# Mutating a minibinder against a FAS1 domain-containing protein

The target, a FAS1 domain-containing protein from Pseudomonadota: MRSQAVAALLGLTLTVAACGSQDGGGDPVKRIDPKSLEVAEASGEVEPDAILRVDEVVLRNPDLSTLARAIKAAGLAEALGADTPMTLFAPDNGAFDKVGVDALAELLLPANKERLATVLKYHVIPGRLTAADLRKRIGDSGGSVEIVTLQGERLNASVELDQIRLSDASGNVASIALPDLAASNGVVHGIDQVLGPQL

The starting binder, 80 residues forming two helices: SRRIREELIAIDDARMNAARIYWKIKGRFMKEYYATEARGGSRRDQRELRLIERILAFLLRIYKRIQRALRRLAAAVRRQ

Predicted structure:
């Protein structure tokens, strides 16, 4: 019950340019299926139409600006721009805020380039896994499924309150808050926690 | 060509921005939705949730319109 939250959400929608009004009241508004956007992405229609590579998608997303800095500092832009299909679980700026200013600044030092690269590779999965692909795997496996990162770490994926959650062996838990950012060489999912054992 | 690529990028940026806004609103909505259901929310609470559902439906229609435009432009480029 948060009138302030509703007002803030409505304020955000004022920045979206609307093509015509669809609030005529004539037709019933279809109840939102929480999976509607993910289903559209799962049809596979995004790959032929996506033109930016994973590193470029991150660079152009203002919610991922700290990750863009980390990718540059680790020297991983070329790897994330490679032709080999990949999935990036991309911590957003809020996720990096939870790491803390001092810890983040230390991790970004040039002396820590290899350590930073290892941490970032914990977030990369071989292959293109859309949110719909993940939901299907979770459902087919009885509610939880294991996925393996490029670093060889095992992540457990499940669904809670209609969000895909990722947990790692160190007990970090991240939710996919911004799924299915399509790239020409894969897909980017924004997550709300940094994964990996050394954070 | 470079101009066609720039047009595809601009359309894709619009699609990505619509997706960003949609998911931010949906995340907050679903949190409030489950909290309201757990406590048996008032009629005012239910009206506010339905309003947000209508906004999410509108944003999803905008997203799909942009996605169709992107697919049509990309397909036209491939036919050359």
């Amino acid at each position: 019950m948060r009138s302030q939250a509703v007002a803030a959400l409505l304020g955000l929608t004022l920045t979206v340019a609307a093509c015509g009004s669809q609030d005529g009241g004539g037709d019933p508004v279809k109840r939102i299926d929480p999976k509607s956007l993910e289903v559209a992405e799962a049809s596979g229609e995004v790959e032929p139409d996506a033109i930016l590579r994973v590193d470029e998608v991150v660079l152009r997303n203002p919610d991922l600006s700290t990750l863009a800095r980390a990718i540059k500092a680790a020297g991983l832009a070329e790897a994330l721009g490679a032709d080999t299909p990949m999935t990036l679980f991309a911590p957003d700026n809020g996720a990096f805020d939870k790491v803390g200013v001092d810890a983040l600044a230390e991790l970004l030092l040039p002396a820590n380039k290899e350590r930073l690269a290892t941490v970032l590779k914990y977030h990369v999965i071989p292959g293109r896994l859309t949110a719909a692909d993940l939901r299907k795997r979770i459902g087919d496996s009885g509610g939880s499924v294991e996925i393996v990162t490029l670093q060889g770490e095992r992540l457990n994926a499940s669904v809670e309150l209609d969000q895909i959650r990722l947990s790692d062996a160190s007990g970090n838990v991240a939710s996919i808050a911004l799924p299915d950012l399509a790239a020409s060489n894969g897909v980017v999912h924004g997550i709300d926690q940094v994964l990996g054992p050394q954070l | 060509s470079r101009r066609i690529r720039e047009e595809l990028i601009a359309i894709d940026d619009a699609r990505m921005n619509a997706a960003r806004i949609y998911w931010k609103i949906k995340g907050r909505f679903m949190k409030e939705y489950y909290a309201t259901e757990a406590r048996g929310g008032s009629r005012r609470d239910q009206r506010e949730l339905r309003l947000i559902e209508r906004i999410l439906a509108f944003l999803l229609r905008i997203y799909k319109r942009i996605q169709r435009a992107l697919r049509r432009l990309a397909a036209a480029v491939r036919r050359q």

The site consists largely of target loops. It mixes hydrophobic patches, such as I51 with L52 and L178 with P179, with charged residues including D49, R60 and D63.

Every structure and effect on binding here comes from a model's prediction and assessment of the interface, and none is measured. Each variant is made from, and compared with, the best design so far, called the template. Mutations are always in the binder, and target residues are labelled as such.

## 1. I9V

I9, in helix 1, rests against target I51 and L52. The model's guess is that I9V leaves binding about unchanged, so the starting design remains the template. Valine, one carbon smaller, keeps target L52 but loses I51. The pose shifts, and helix 2 gives up contacts with target V6 and L10, apparently at little cost.

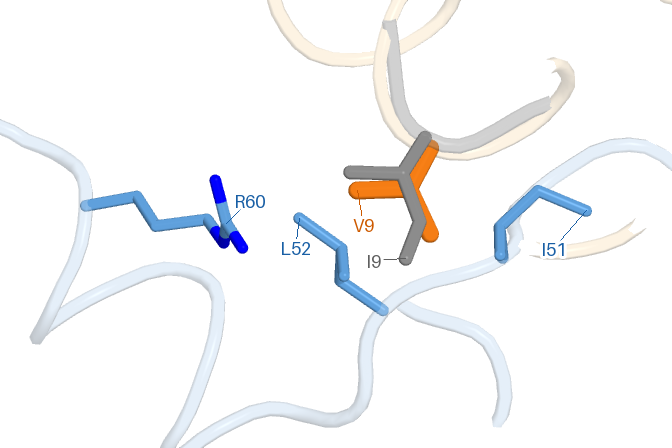
I9V near target I51, L52 and R60, with the old side chain overlaid in gray, the new one in orange and target residues in blue. Here and below, any dashes link polar atoms that lie close in one sampled model; the text follows the consensus of the predictions, so the two can differ.

## 2. M16F

M16 packs against target L181 and A182. Think of M16F as a large downgrade to predicted binding, and it is dropped. The binder can no longer be placed reliably, perhaps because a rigid ring cannot fit where flexible methionine does.

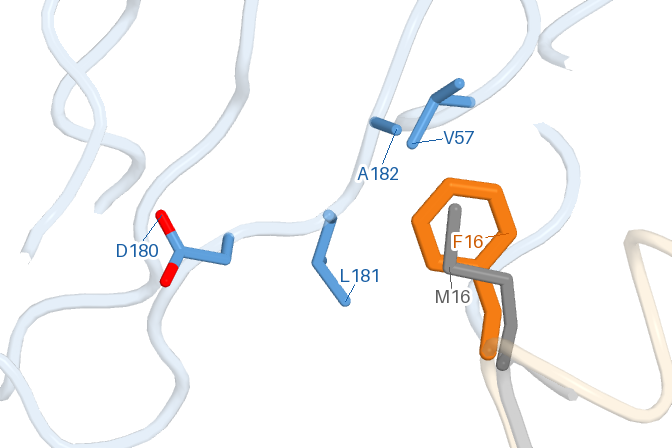
M16F laid onto the template's pose, near target V57, L181 and A182.

## 3. R5A and E53D

R5 grazes target I51 and E56, while E53, in helix 2, lies against target I32. If you make R5A and E53D, predicted binding falls steeply, and neither is kept. No trustworthy pose emerges. Both side chains lose reach, but this pairing cannot apportion the blame.

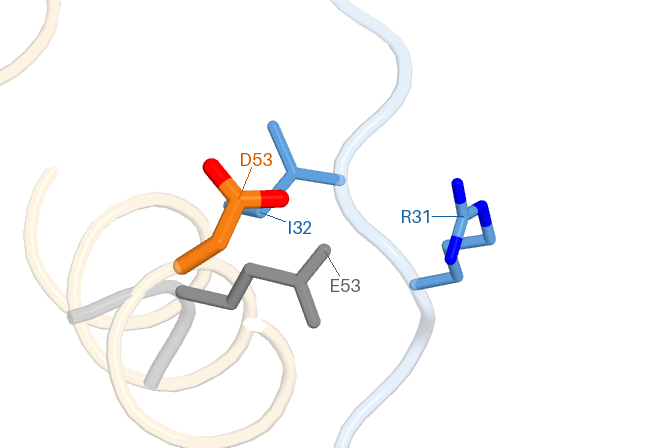
E53D laid onto the template's pose, beside target R31 and I32.

## 4. R5V

Here R5, at the edge of target I51 and E56, changes alone. Incorporating R5V is expected to reduce affinity sharply, so arginine stays. The binder's placement becomes uncertain. Arginine seems to matter more than its light contacts suggest, possibly through attraction to the acidic target E56.

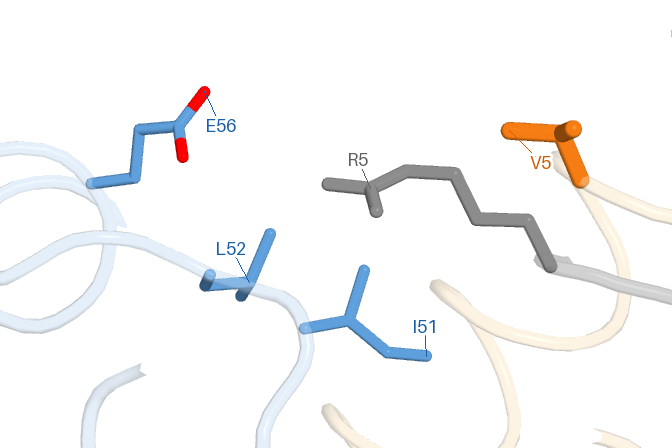
R5V with target I51, L52 and E56.

## 5. R5A and W23R

R5 skims target I51 and E56, and W23 covers target L178 and P179. In terms of predicted binding, R5A with W23R is a long step backward from the template. There is no dependable pose to inspect. A charge plausibly suits that hydrophobic patch poorly, but losing R5 could be enough to explain the result.

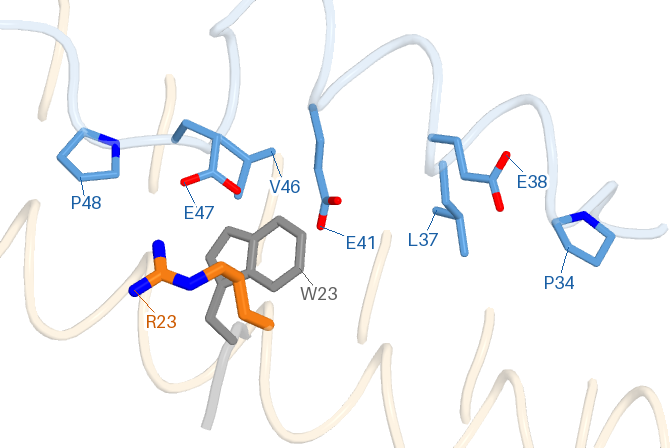
W23R with target P34, L37, E41 and V46.

## 6. Y34Q

Y34 leans on target L161. The model suggests that Y34Q leaves binding roughly where it was, and the template stands. Glutamine only brushes that leucine. Elsewhere, binder R50 gains a salt bridge to target D23, while binder I52 leaves target V6. Either the ring contributes little or these changes offset one another.

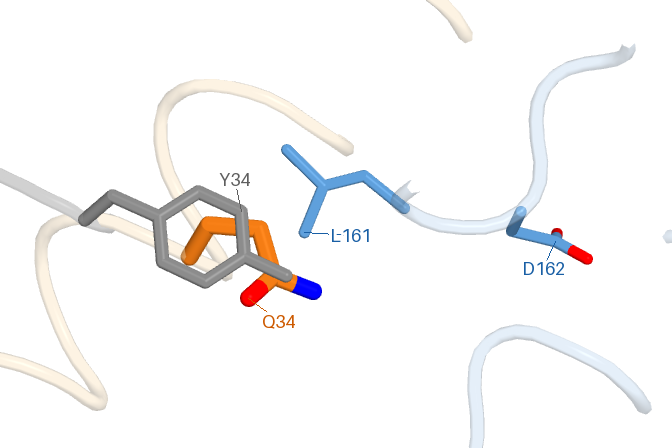
Y34Q beside target L161 and D162.

## 7. D13Y and Y34G

D13 forms a salt bridge with target R60, and Y34 contacts target L161. Think of D13Y with Y34G as a severe downgrade in modelled binding, and both are discarded. The model cannot settle on an arrangement. Tyrosine cannot replace the charge pair and glycine tends to destabilize helices, so either could be responsible.

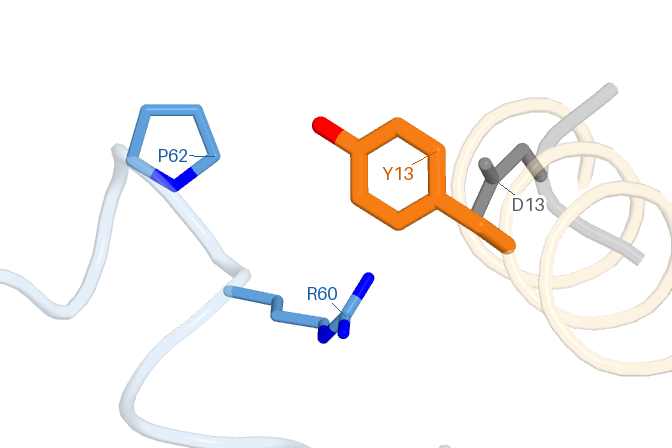
D13Y near target R60 and P62.

## 8. K24Q

K24 makes a salt bridge with target D63. If you make K24Q, computed binding essentially stays put, as does the template. Neutral glutamine retains only a glancing contact. The bridge may be dispensable because binder R20 also pairs with target D63.

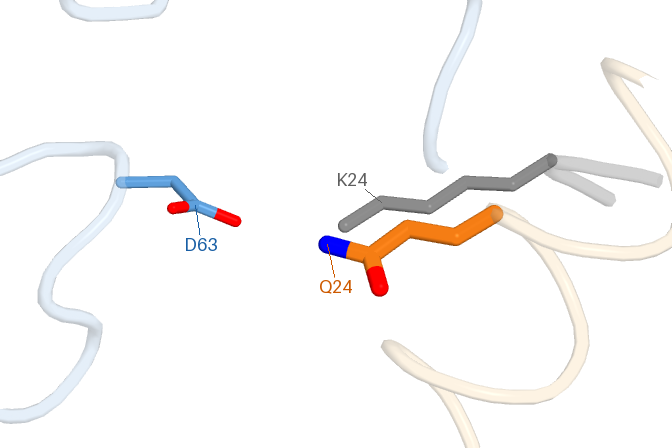
K24Q beside target D63.

## 9. R20S and Q67F

R20 lies against target P62 and bridges to D63, whereas Q67 hardly reaches target V46. Incorporating R20S and Q67F is predicted to reduce affinity, so neither carries forward. The resulting contacts are unreliable. Serine lacks arginine's length and charge, a plausible cause, although the added phenylalanine may also contribute.

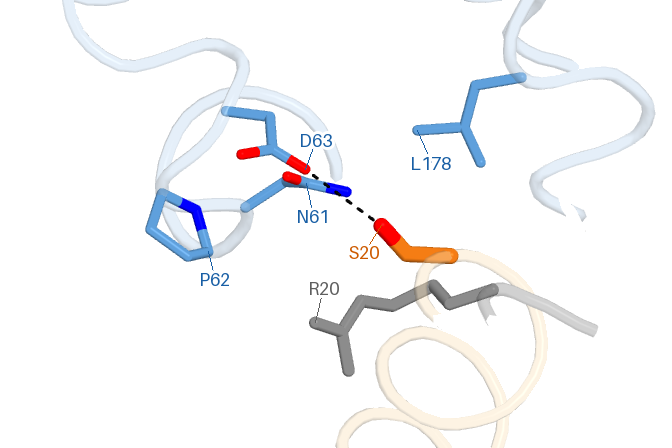
R20S with target N61, P62, D63 and L178.

## 10. R28I and K64M

R28 contacts target L9, and K64 lightly touches target A40. For modelled binding, R28I with K64M is a step backward, and the template is retained. No clear docking position results. Two positive side chains become hydrophobic at once, and the contacts do not reveal which matters.

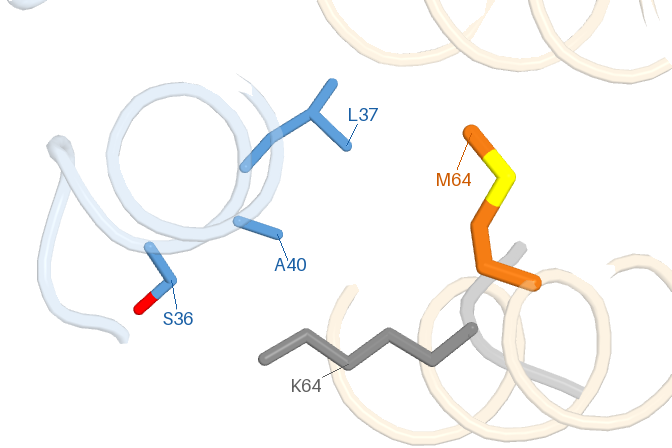
K64M laid onto the template's pose, near target S36, L37 and A40.

## 11. R71M

R71, in helix 2, sits against target D49 and forms a salt bridge with it. The model's guess is that R71M weakens binding, so it is set aside. The pose is now doubtful. Methionine is long but uncharged, which suggests that positive charge is useful beside this acidic loop.

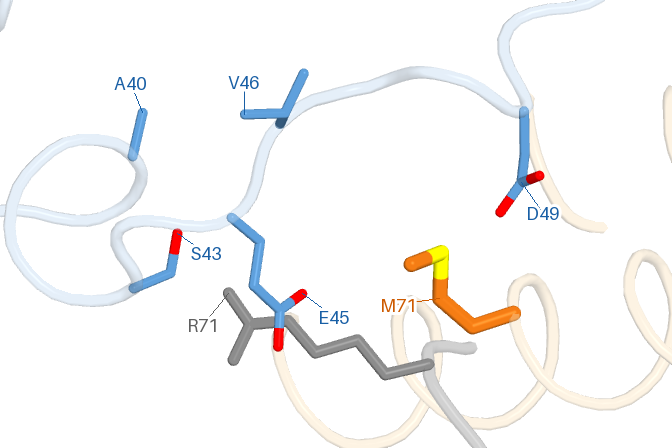
R71M with target E45, V46 and D49.

## 12. R20D and I52Y

R20 engages target P62 and D63, and I52 touches target V6. Think of R20D with I52Y as a major predicted downgrade to binding, leaving the template in place. No convincing complex forms in the model. Aspartate may repel target D63, consistent with a larger loss than in the R20S variant, but both variants carry a second mutation.

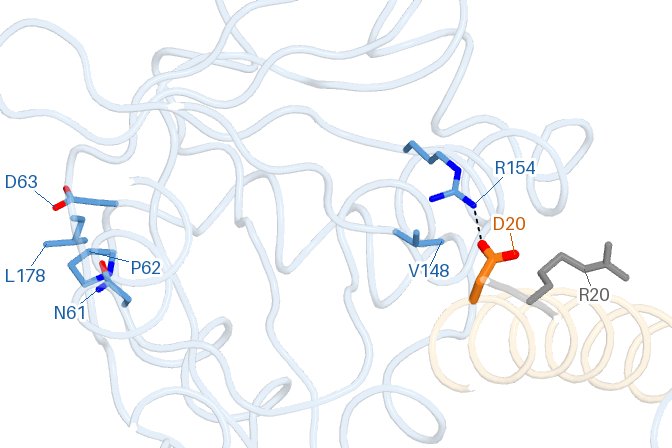
R20D with target N61, P62, D63 and L178.

## 13. L8I

L8 nestles against target I51. If you make L8I, binding is expected to go down, so leucine stays. The model loses confidence in the binder's position. Isoleucine is the same size but branches closer to the backbone, which may spoil the fit or suit the helix less well.

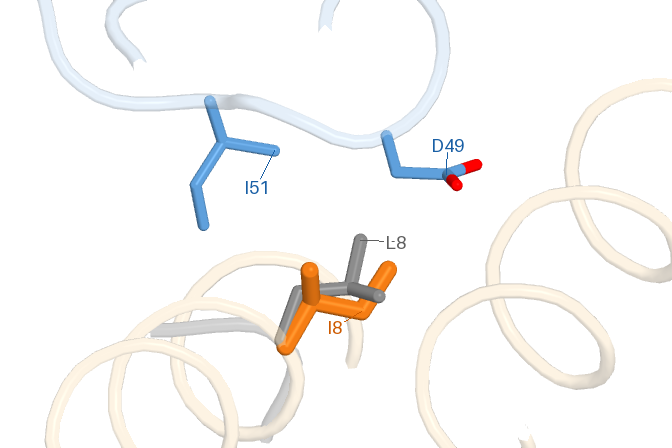
L8I laid onto the template's pose, beside target D49 and I51.

## 14. R50A and K64R

R50 has no consistent partner on the target, and K64 just reaches target A40. Incorporating R50A and K64R is predicted to boost affinity greatly, and this variant becomes the template. Binder A50 also lacks a partner, and R64 still only grazes target A40. The pose shifts, and binder I52 loses target V6. These contacts do not explain the gain, and neither mutation can be credited alone.

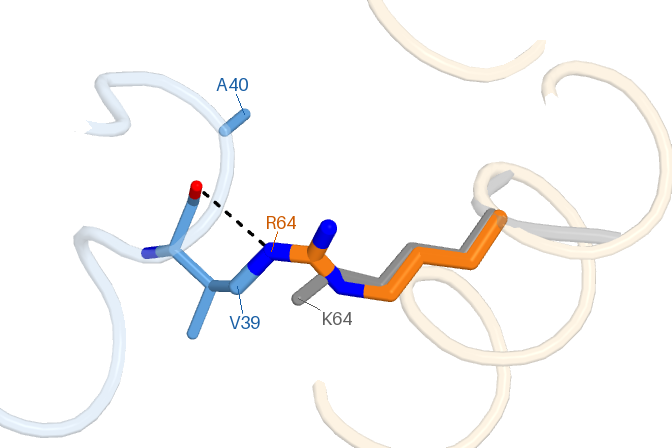
K64R near target V39 and A40, with the old binder laid onto the new pose.

## 15. Y33E and F58H

In this template, Y33 makes no lasting target contact, while F58 rests on target T13. In terms of computed binding, Y33E with F58H is a step backward, so both original residues stay. Neither replacement holds a target contact. As the pose shifts, binder F29 and E53 lose target I32, and binder M30 loses target P34. One or both original rings may support that neighboring packing.

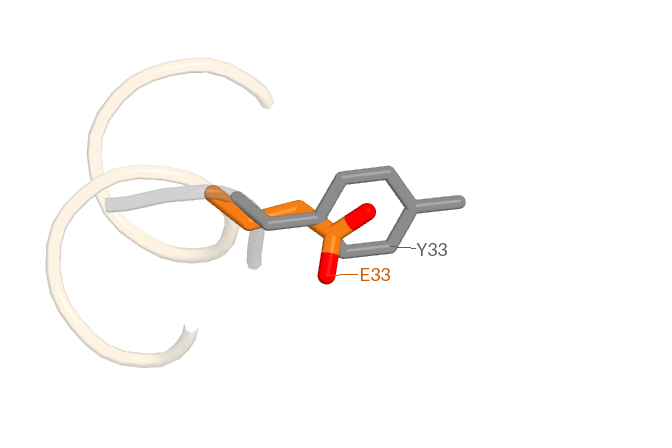
Y33E, with the old binder laid onto the new pose and no target residue close enough to draw.

## 16. D12A

D12 sits at the fringe of target I51 and L52. The model's verdict is that D12A strengthens binding greatly, and it joins the template. Alanine touches the same pair just as lightly, but the binder moves. Its R5 gains a salt bridge to target E56, and its I9 and M16 now meet target R60. In exchange, M16 leaves target L181, and target D63 loses its packing with R20 and its bridge to K24. Removing a carboxylate beside a hydrophobic patch probably lets helix 1 settle more favorably.

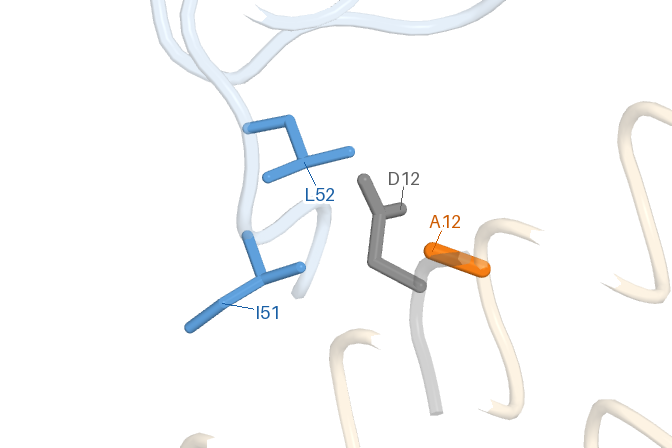
D12A beside target I51 and L52.

## What the target wants from a binder

The best design carries D12A, R50A and K64R: SRRIREELIAIADARMNAARIYWKIKGRFMKEYYATEARGGSRRDQRELALIERILAFLLRIYRRIQRALRRLAAAVRRQ

It is predicted to bind far better than the start, with a confidently modelled interface.

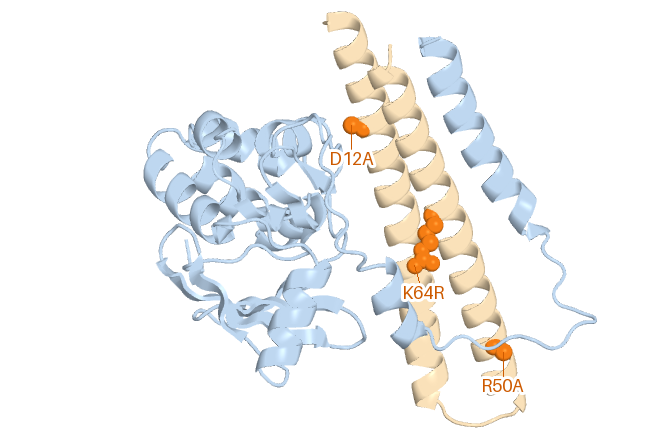
The whole final complex, with the target pale blue, the binder pale orange and side chains that differ from the start as orange spheres.

Along binder helix 1, the predictions favor aliphatic side chains at the target's I51 and L52 patch: leucine at 8, isoleucine or valine at 9, and small, neutral alanine at 12. Single mutations also support arginine at 5, facing target E56, and flexible methionine at 16. Binder D13 and R20 pair with target R60 and D63, and W23 covers target L178 and P179, though these three are tested only in double mutants.

On helix 2, the predictions favor arginine at 71, which in the best design bridges to target E45 and E47. They also favor alanine at 50 together with arginine at 64, the latter ending up hydrogen-bonded to the backbone of target A40.

Glutamine is tolerated at binder positions 24 and 34 in the starting design. For predicted binding, avoid valine at 5, isoleucine at 8, aspartate at 12, phenylalanine at 16 and methionine at 71, and be wary of stripping the charges from 13 and 20 or replacing Y33 and F58 together with polar residues.